Side-chain requirements of a minibinder against a DUF1285 domain protein

The site on this DUF1285 domain-containing protein from Myxococcota mixes aromatic and aliphatic side chains with polar ones and loop backbone. A binder must cover the nonpolar surface without leaving buried polar groups short of hydrogen-bond partners. All structures and effects on binding described here were computed, and none was measured in the laboratory.

Target sequence: MDPVQFLQGRTRETDIRRDAAGRWFNGADPITHLQLTRAFDGWIDRAEDGRFCLSNAINWAYIEVEGPAYFVKDVEASPRGITLLLSGDLREPLDPESLRQGPDGSLWCTVREGRCPARFESFALVKMSDWIREDEEGVYLLVGGREVRPPEERHPLSLGLEKR

Starting binder sequence: GITEEKREEIVEILEEFVDENVPEEEREAVKEIIEELREDGAFLIRVIVELLSEFDDEVIDNILENLMDVLSER

Structure prediction before any mutation:
């Protein structure tokens, strides 16, 4: 590791990427250590310019994200709504107004204070059926007494950019 | 503050790892990079990936646990 070359490189730029399945790479090289990848899973955020980054208590750096930033692994009922159980061992309340339908019938929301897209995995999607209702206008979700009809979103990977 | 204390802790963990595992002729160069984390944490994620990827999981399991404890406090 040559300090002159390393320090003269892009300060915030990396070759780190997360593929559409949530796997991590440094360039062509897989990153597979479980403790590290679990941490990375929970550090995904957007920088002020809207690009994805890894951000922790002391540092942030740009990455490339080729699919969902977060995955909703499970959901749990709470007194006033739904708690999301996310990749990276995070738990957050669902914002029902952030729900979107993707072009392939997938369900999405935003997490990390609305900055990052999250895609519901099949198990979590099946559990969301507990909140599904139907009326003459179609299917909706009843969450904490609120009716939510998720709008279609053509570009779910861009969710969170307009929060700024 | 807390962020600065965490950077100091991270530097100490990484430098101990370097002393124990990096060949002597490379230690000064690697420590120079690690010392930049005291002032600017921008390189931490690159250092973690580039330095620790050179070692088998068994060598780095303990240091990763210690690093993640500092970095993932929620």
């Amino acid at each position: 590791m040559d300090p002159v070359q390393f320090l003269q490189g892009r300060t915030r730029e990396t070759d780190i990427r997360r593929d559409a399945a949530g796997r991590w790479f440094n360039g062509a090289d897989p990153i597979t250590h479980l403790q590290l990848t679990r941490a990375f899973d929970g550090w995904i955020d957007r920088a002020e310019d809207g690009r994805f980054c890894l951000s922790n208590a002391i540092n942030w750096a740009y990455i490339e994200v080729e699919g969902p930033a977060y995955f909703v692994k499970d959901v749990e009922a709470s007194p006033r709504g739904i708690t999301l159980l996310l990749s990276g061992d995070l738990r957050e309340p669902l914002d029902p107004e952030s729900l979107r339908q993707g072009p392939d019938g997938s369900l999405w929301c935003t997490v990390r204070e609305g900055r990052c897209p999250a895609r519901f995995e099949s198990f979590a999607l099946v559990k969301m059926s507990d909140w599904i209702r139907e009326d003459e206008e179609g299917v909706y979700l009843l969450v904490g007494g609120r009716e939510v009809r998720p709008p279609e979103e053509r570009h779910p990977l861009s969710l969170g950019l307009e929060k700024r | 503050g807390i962020t600065e204390e965490k950077r100091e802790e991270i530097v100490e963990i990484l430098e101990e790892f370097v002393d124990e595992n990096v060949p002597e002729e490379e230690r000064e160069a690697v420590k120079e990079i690690i010392e930049e984390l005291r002032e600017d944490g921008a390189f931490l994620i690159r250092v973690i990936v580039e330095l620790l990827s050179e070692f088998d999981d068994e060598v780095i399991d303990n240091i990763l646990e210690n690093l993640m404890d500092v970095l993932s406090e929620r």

The 74-residue binder engaged the site mainly through helix 3, supported by helices 1, 2 and 4. Each design was made from the best one so far, termed the parent, and its substitutions were carried forward only where stated.

For binder Arg7 to Trp, predicted binding was far lower. The arginine, in helix 1, had rested against target Ile58. The variant could not be placed reliably on the target, so its contacts offered no explanation.

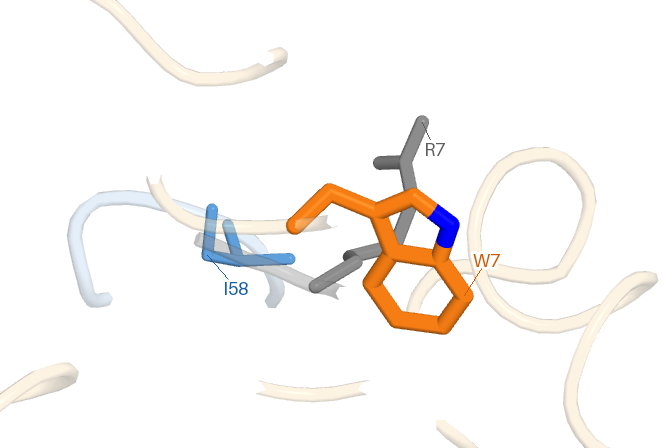
Arg7 to Trp beside target Ile58, with the old side chain gray, the new one orange and the target blue. Throughout, dashed lines are the polar contacts of just the one model drawn; some don't hold up in repeat predictions, and the text doesn't count them.

Relative to the parent, Arg7 to Phe weakened the modelled association. The ring only grazed target Ile58, and some binder contacts with target Met1, Pro3 and Phe6 disappeared. A flexible arginine may fit against Ile58 more readily than a rigid ring.

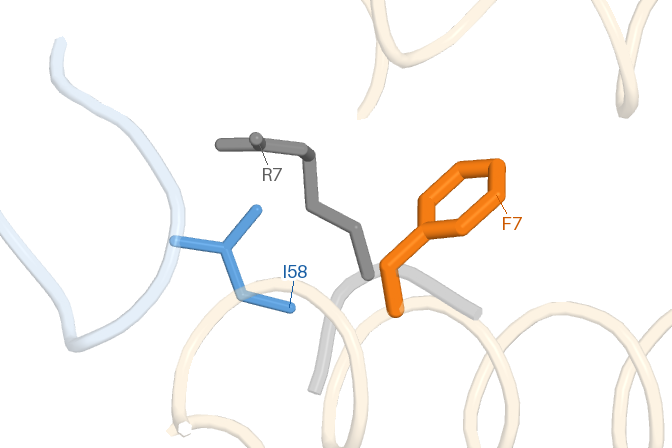
Arg7 to Phe beside target Ile58.

With Ile48 to Ala in helix 3, binding was predicted to be worse. Isoleucine had packed against target Leu36, which alanine scarcely reached. Binder Ala42 and Phe43 also lost contact with target Arg12 and Phe6, respectively, although new hydrogen bonds formed elsewhere.

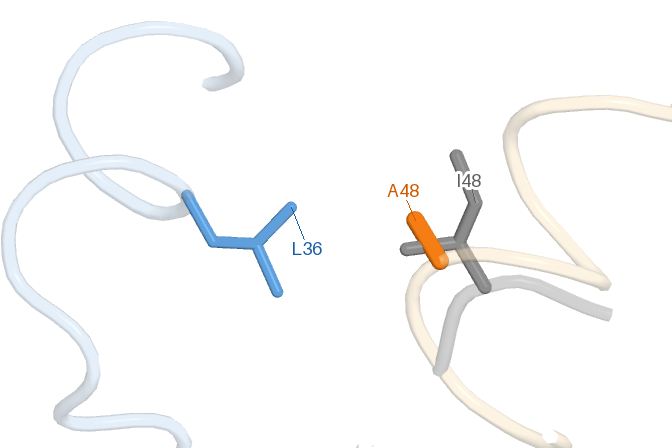
Ile48 to Ala beside target Leu36.

Under Glu32 to Gly with Leu71 to Phe, computed affinity went down sharply. In helix 2, glycine gave up the contact with target Pro3; in helix 4, phenylalanine kept target Trp43 and Ile58 and added Asn56. Glycine may have loosened its helix, or the ring may have fitted poorly, but neither was tested alone.

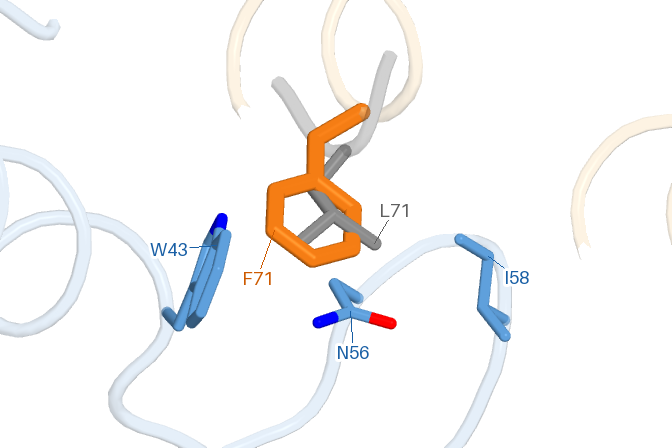
Leu71 to Phe among target Trp43, Asn56 and Ile58.

The design combining Asp57 to Ala and Asp61 to Tyr was classed as strongly affinity-reducing in the prediction. Both helix 4 aspartates had met target His33, Asp61 through a hydrogen bond. No dependable binding geometry emerged, so the loss of polar partners for the histidine remained only a possible cause.

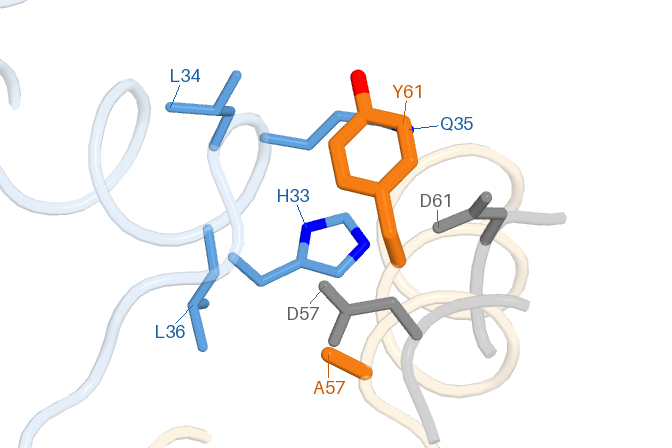
Asp57 to Ala and Asp61 to Tyr, laid onto the parent's pose, with target His33, Leu34, Gln35 and Leu36.

For Leu44 to Phe in helix 3, predicted binding was higher. The ring lay against target Ile58 and Asn59, as leucine had, perhaps filling the space more completely. Elsewhere, binder Glu36 gained a salt bridge to target Arg10, binder Ile45 reached target Trp43, and binder Arg46 hydrogen-bonded to the backbone of target Gly9. This design became the parent.

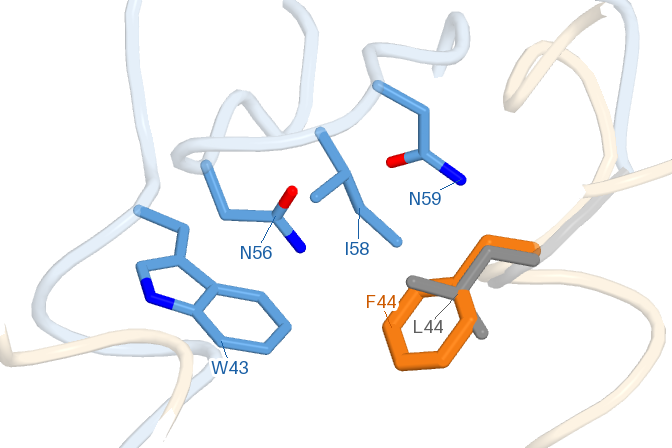
Leu44 to Phe among target Trp43, Asn56, Ile58 and Asn59.

Relative to this parent, Glu50 to Tyr in helix 3 weakened the predicted association. Glutamate had touched target Phe6 and hydrogen-bonded to target Asn26. Tyrosine covered target Pro3, Phe6 and Leu7, but the bond was lost and the binder shifted. The added nonpolar contact apparently did not compensate.

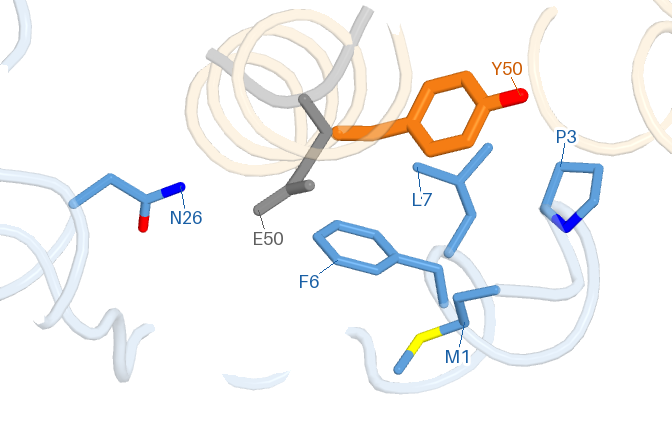
Glu50 to Tyr with target Pro3, Phe6, Leu7 and Asn26.

With Arg7 to Tyr and Ala29 to Met, modelled binding was much worse. Tyrosine stayed against target Ile58 but lacked the hydrogen bond that arginine made to its backbone in this parent. Methionine, in helix 2, retained alanine's contact with target Pro3. The result resembled those for other rings at position 7, although methionine may have contributed.

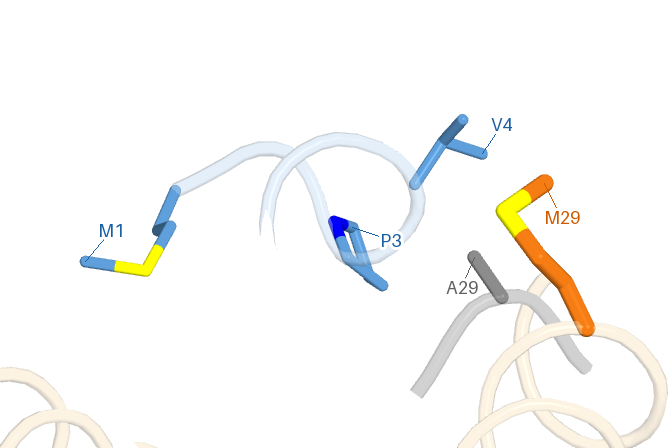
Ala29 to Met with target Met1, Pro3 and Val4.

Under Ile48 to Val, predicted affinity held about steady, and the parent was retained. Like alanine, valine made only marginal contact with target Leu36, so that contact alone could not explain the alanine result. A branched side chain may preserve local packing that a methyl group cannot.

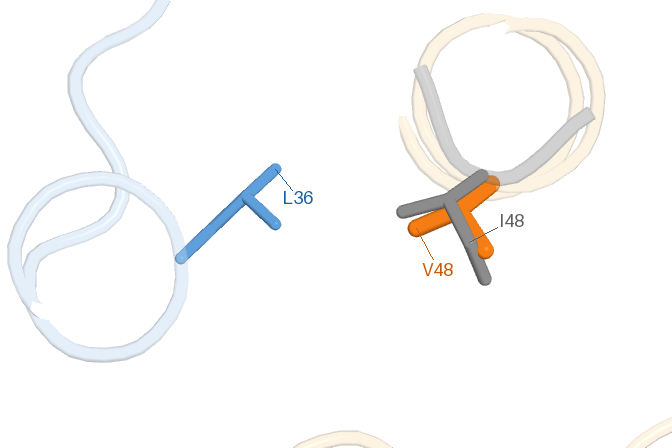
Ile48 to Val beside target Leu36.

Asp57 to Trp was predicted to be affinity-reducing. Tryptophan still leaned on target His33 but lost the hydrogen bond that aspartate made in this parent. A small acceptor seemed to suit the imidazole better than a broad ring.

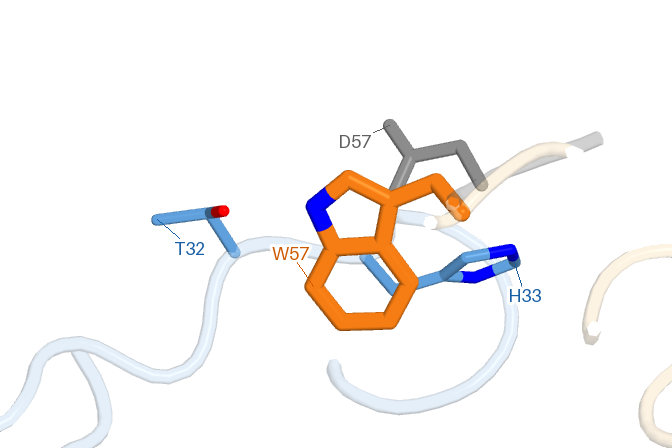
Asp57 to Trp with target Thr32 and His33.

For Arg46 to Tyr in helix 3, computed binding was lower. Arginine had spanned target Phe6 and Thr14 and donated a hydrogen bond to the Gly9 backbone. Tyrosine kept only Phe6, suggesting that arginine's reach and polar tip mattered.

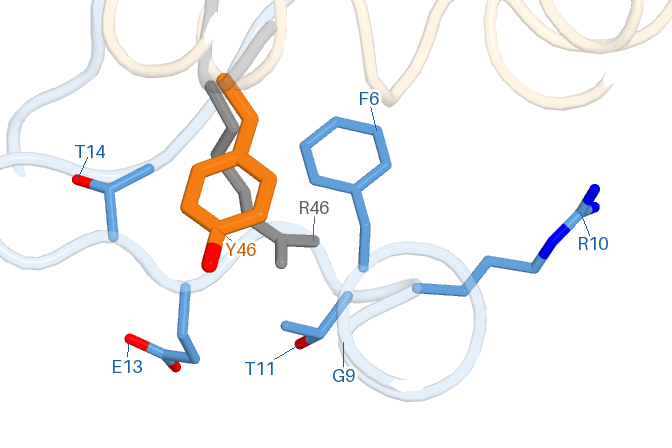
Arg46 to Tyr with target Phe6, Gly9, Thr14 and neighbouring residues.

Relative to the parent, Ile33 to Val with Ile45 to Tyr strengthened the predicted association. Valine, in helix 2, kept target Met1, Pro3 and Phe6. Tyrosine, in helix 3, kept target Trp43, Leu54 and Ala61, added Asn56, Asn59 and Trp60, and hydrogen-bonded to both asparagine backbones and the Asn56 side chain. A ring with a polar tip plausibly suited this mixed pocket, although its effect was not isolated. Both substitutions were carried forward.

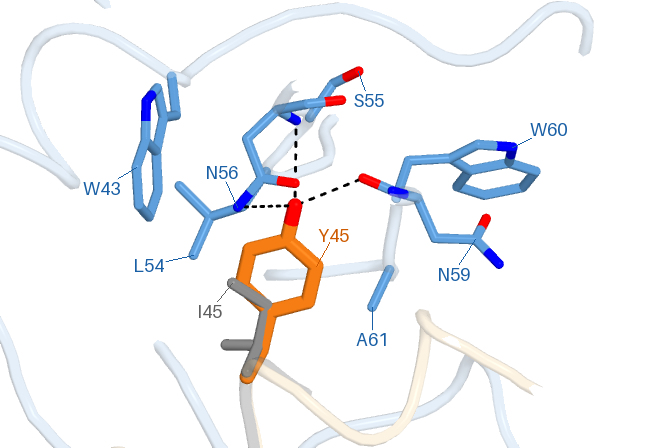
Ile45 to Tyr among target Trp43, Leu54, Asn56, Asn59, Trp60 and Ala61.

With Leu64 to Ser in helix 4, predicted binding was worse. Leucine had covered target Gln35 and Leu36, whereas serine reached only Gln35, probably leaving nonpolar surface less well buried.

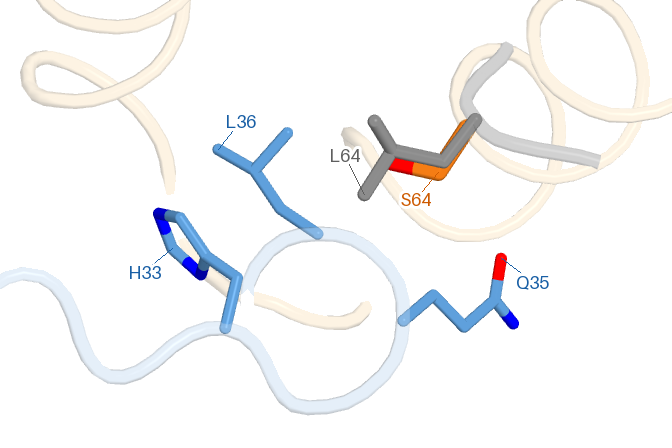
Leu64 to Ser with target His33, Gln35 and Leu36.

Under Ala42 to Val with Ile60 to Phe, modelled affinity went down. Valine, in helix 3, maintained contact with target Arg12, while phenylalanine, in helix 4, largely lost isoleucine's contact with target His33. Neither larger residue gained a partner, and the cost could not be assigned to either.

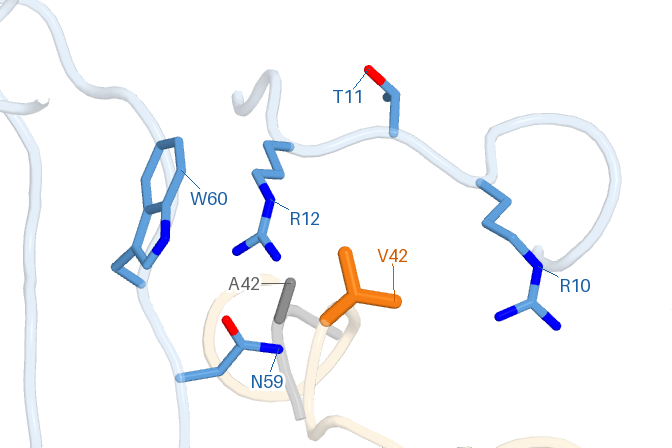
Ala42 to Val with target Arg10, Thr11, Arg12, Asn59 and Trp60.

Glu50 to Tyr, now made in the parent carrying Tyr45, was again predicted to be affinity-reducing. It once more exchanged the hydrogen bond to target Asn26 for contact with target Pro3 and Leu7. The same result in two backgrounds supported a role for that bond.

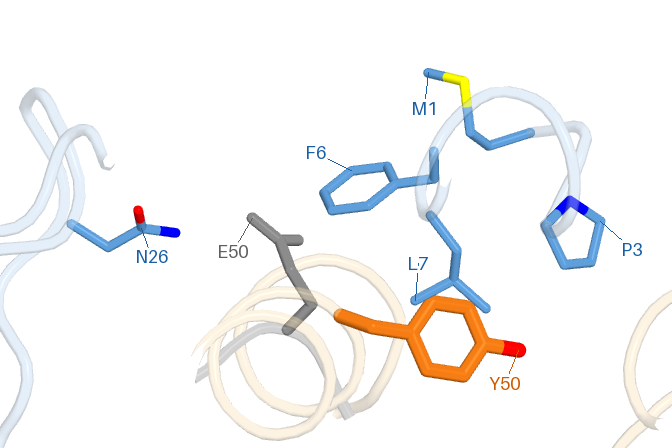
Glu50 to Tyr with target Met1, Pro3, Phe6, Leu7 and Asn26.

For Gly41 to Pro at the start of helix 3, expected binding was lower. Glycine had only brushed target Ile58 and Asn59. Proline met target Arg10, Thr11 and Arg12 and made a backbone hydrogen bond to Asn59, but the binder moved, losing contacts from helix 1 to target Ile58 and from helix 2 to target Pro3. Local gains seemed to come at the expense of the overall fit.

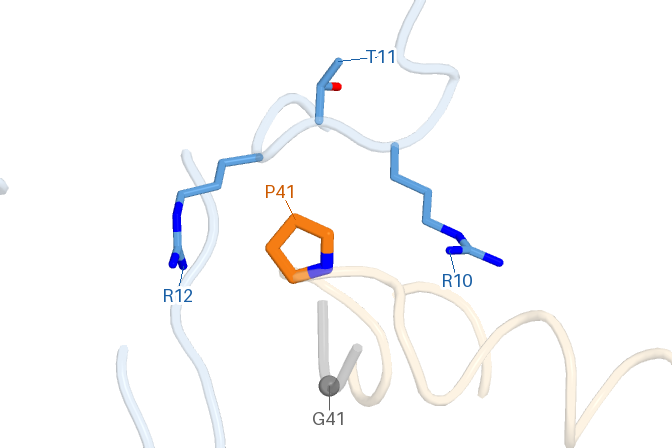
Gly41 to Pro with target Arg10, Thr11 and Arg12, the old binder laid onto the new pose.

Relative to the parent, Leu51 to Tyr with Asp57 to Ser greatly weakened the computed association. Tyrosine, in helix 3, settled against target Met1, which leucine had hardly reached. Serine lost the hydrogen bond and most of the contact with target His33. This agreed with the other replacements of Asp57, though the tyrosine's share was unknown.

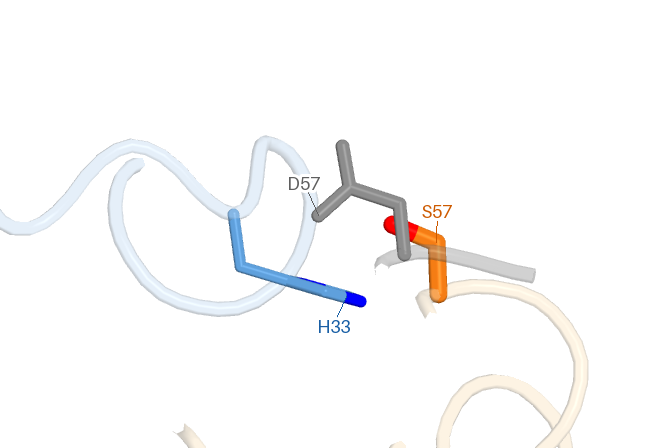
Asp57 to Ser beside target His33.

The best design carried Ile33 to Val, Leu44 to Phe and Ile45 to Tyr. Its predicted binding was far better than that of the starting binder, and its interface was modelled with confidence.

Final binder sequence: GITEEKREEIVEILEEFVDENVPEEEREAVKEVIEELREDGAFFYRVIVELLSEFDDEVIDNILENLMDVLSER

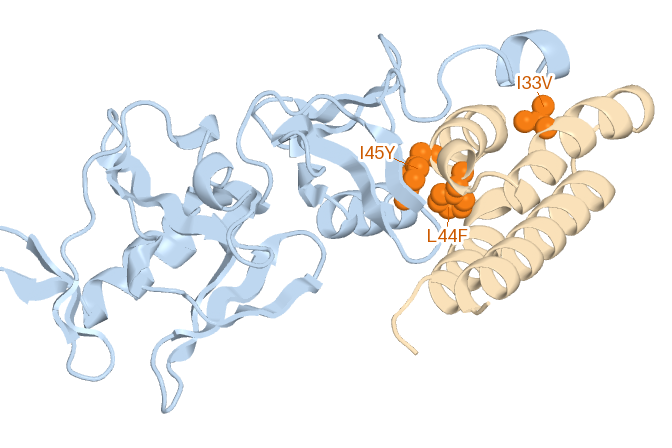
The final complex, with the target pale blue, the binder pale orange and the substituted side chains as orange spheres.

Overall, the predictions favored a nonpolar core on binder helix 3: Phe44 against target Trp43 and Ile58, and Tyr45, tested only alongside Val33, packing and hydrogen-bonding around target Asn56 and Asn59. Position 48 accepted isoleucine or valine, and position 64 favored leucine over serine, both near target Leu36. Binder Phe43, Val47, Val49 and Met68 supplied further packing but were never varied.

Around this core, the predictions favored keeping the binder's hydrogen-bonding side chains: Arg7 and Arg46 for the target backbone, Glu50 for target Asn26 and Asp57 for target His33. They disfavored aromatic rings at those four positions, alanine at 48 and proline at 41. Added bulk accompanied better predicted binding only where it replaced a nonpolar residue in the helix 3 core.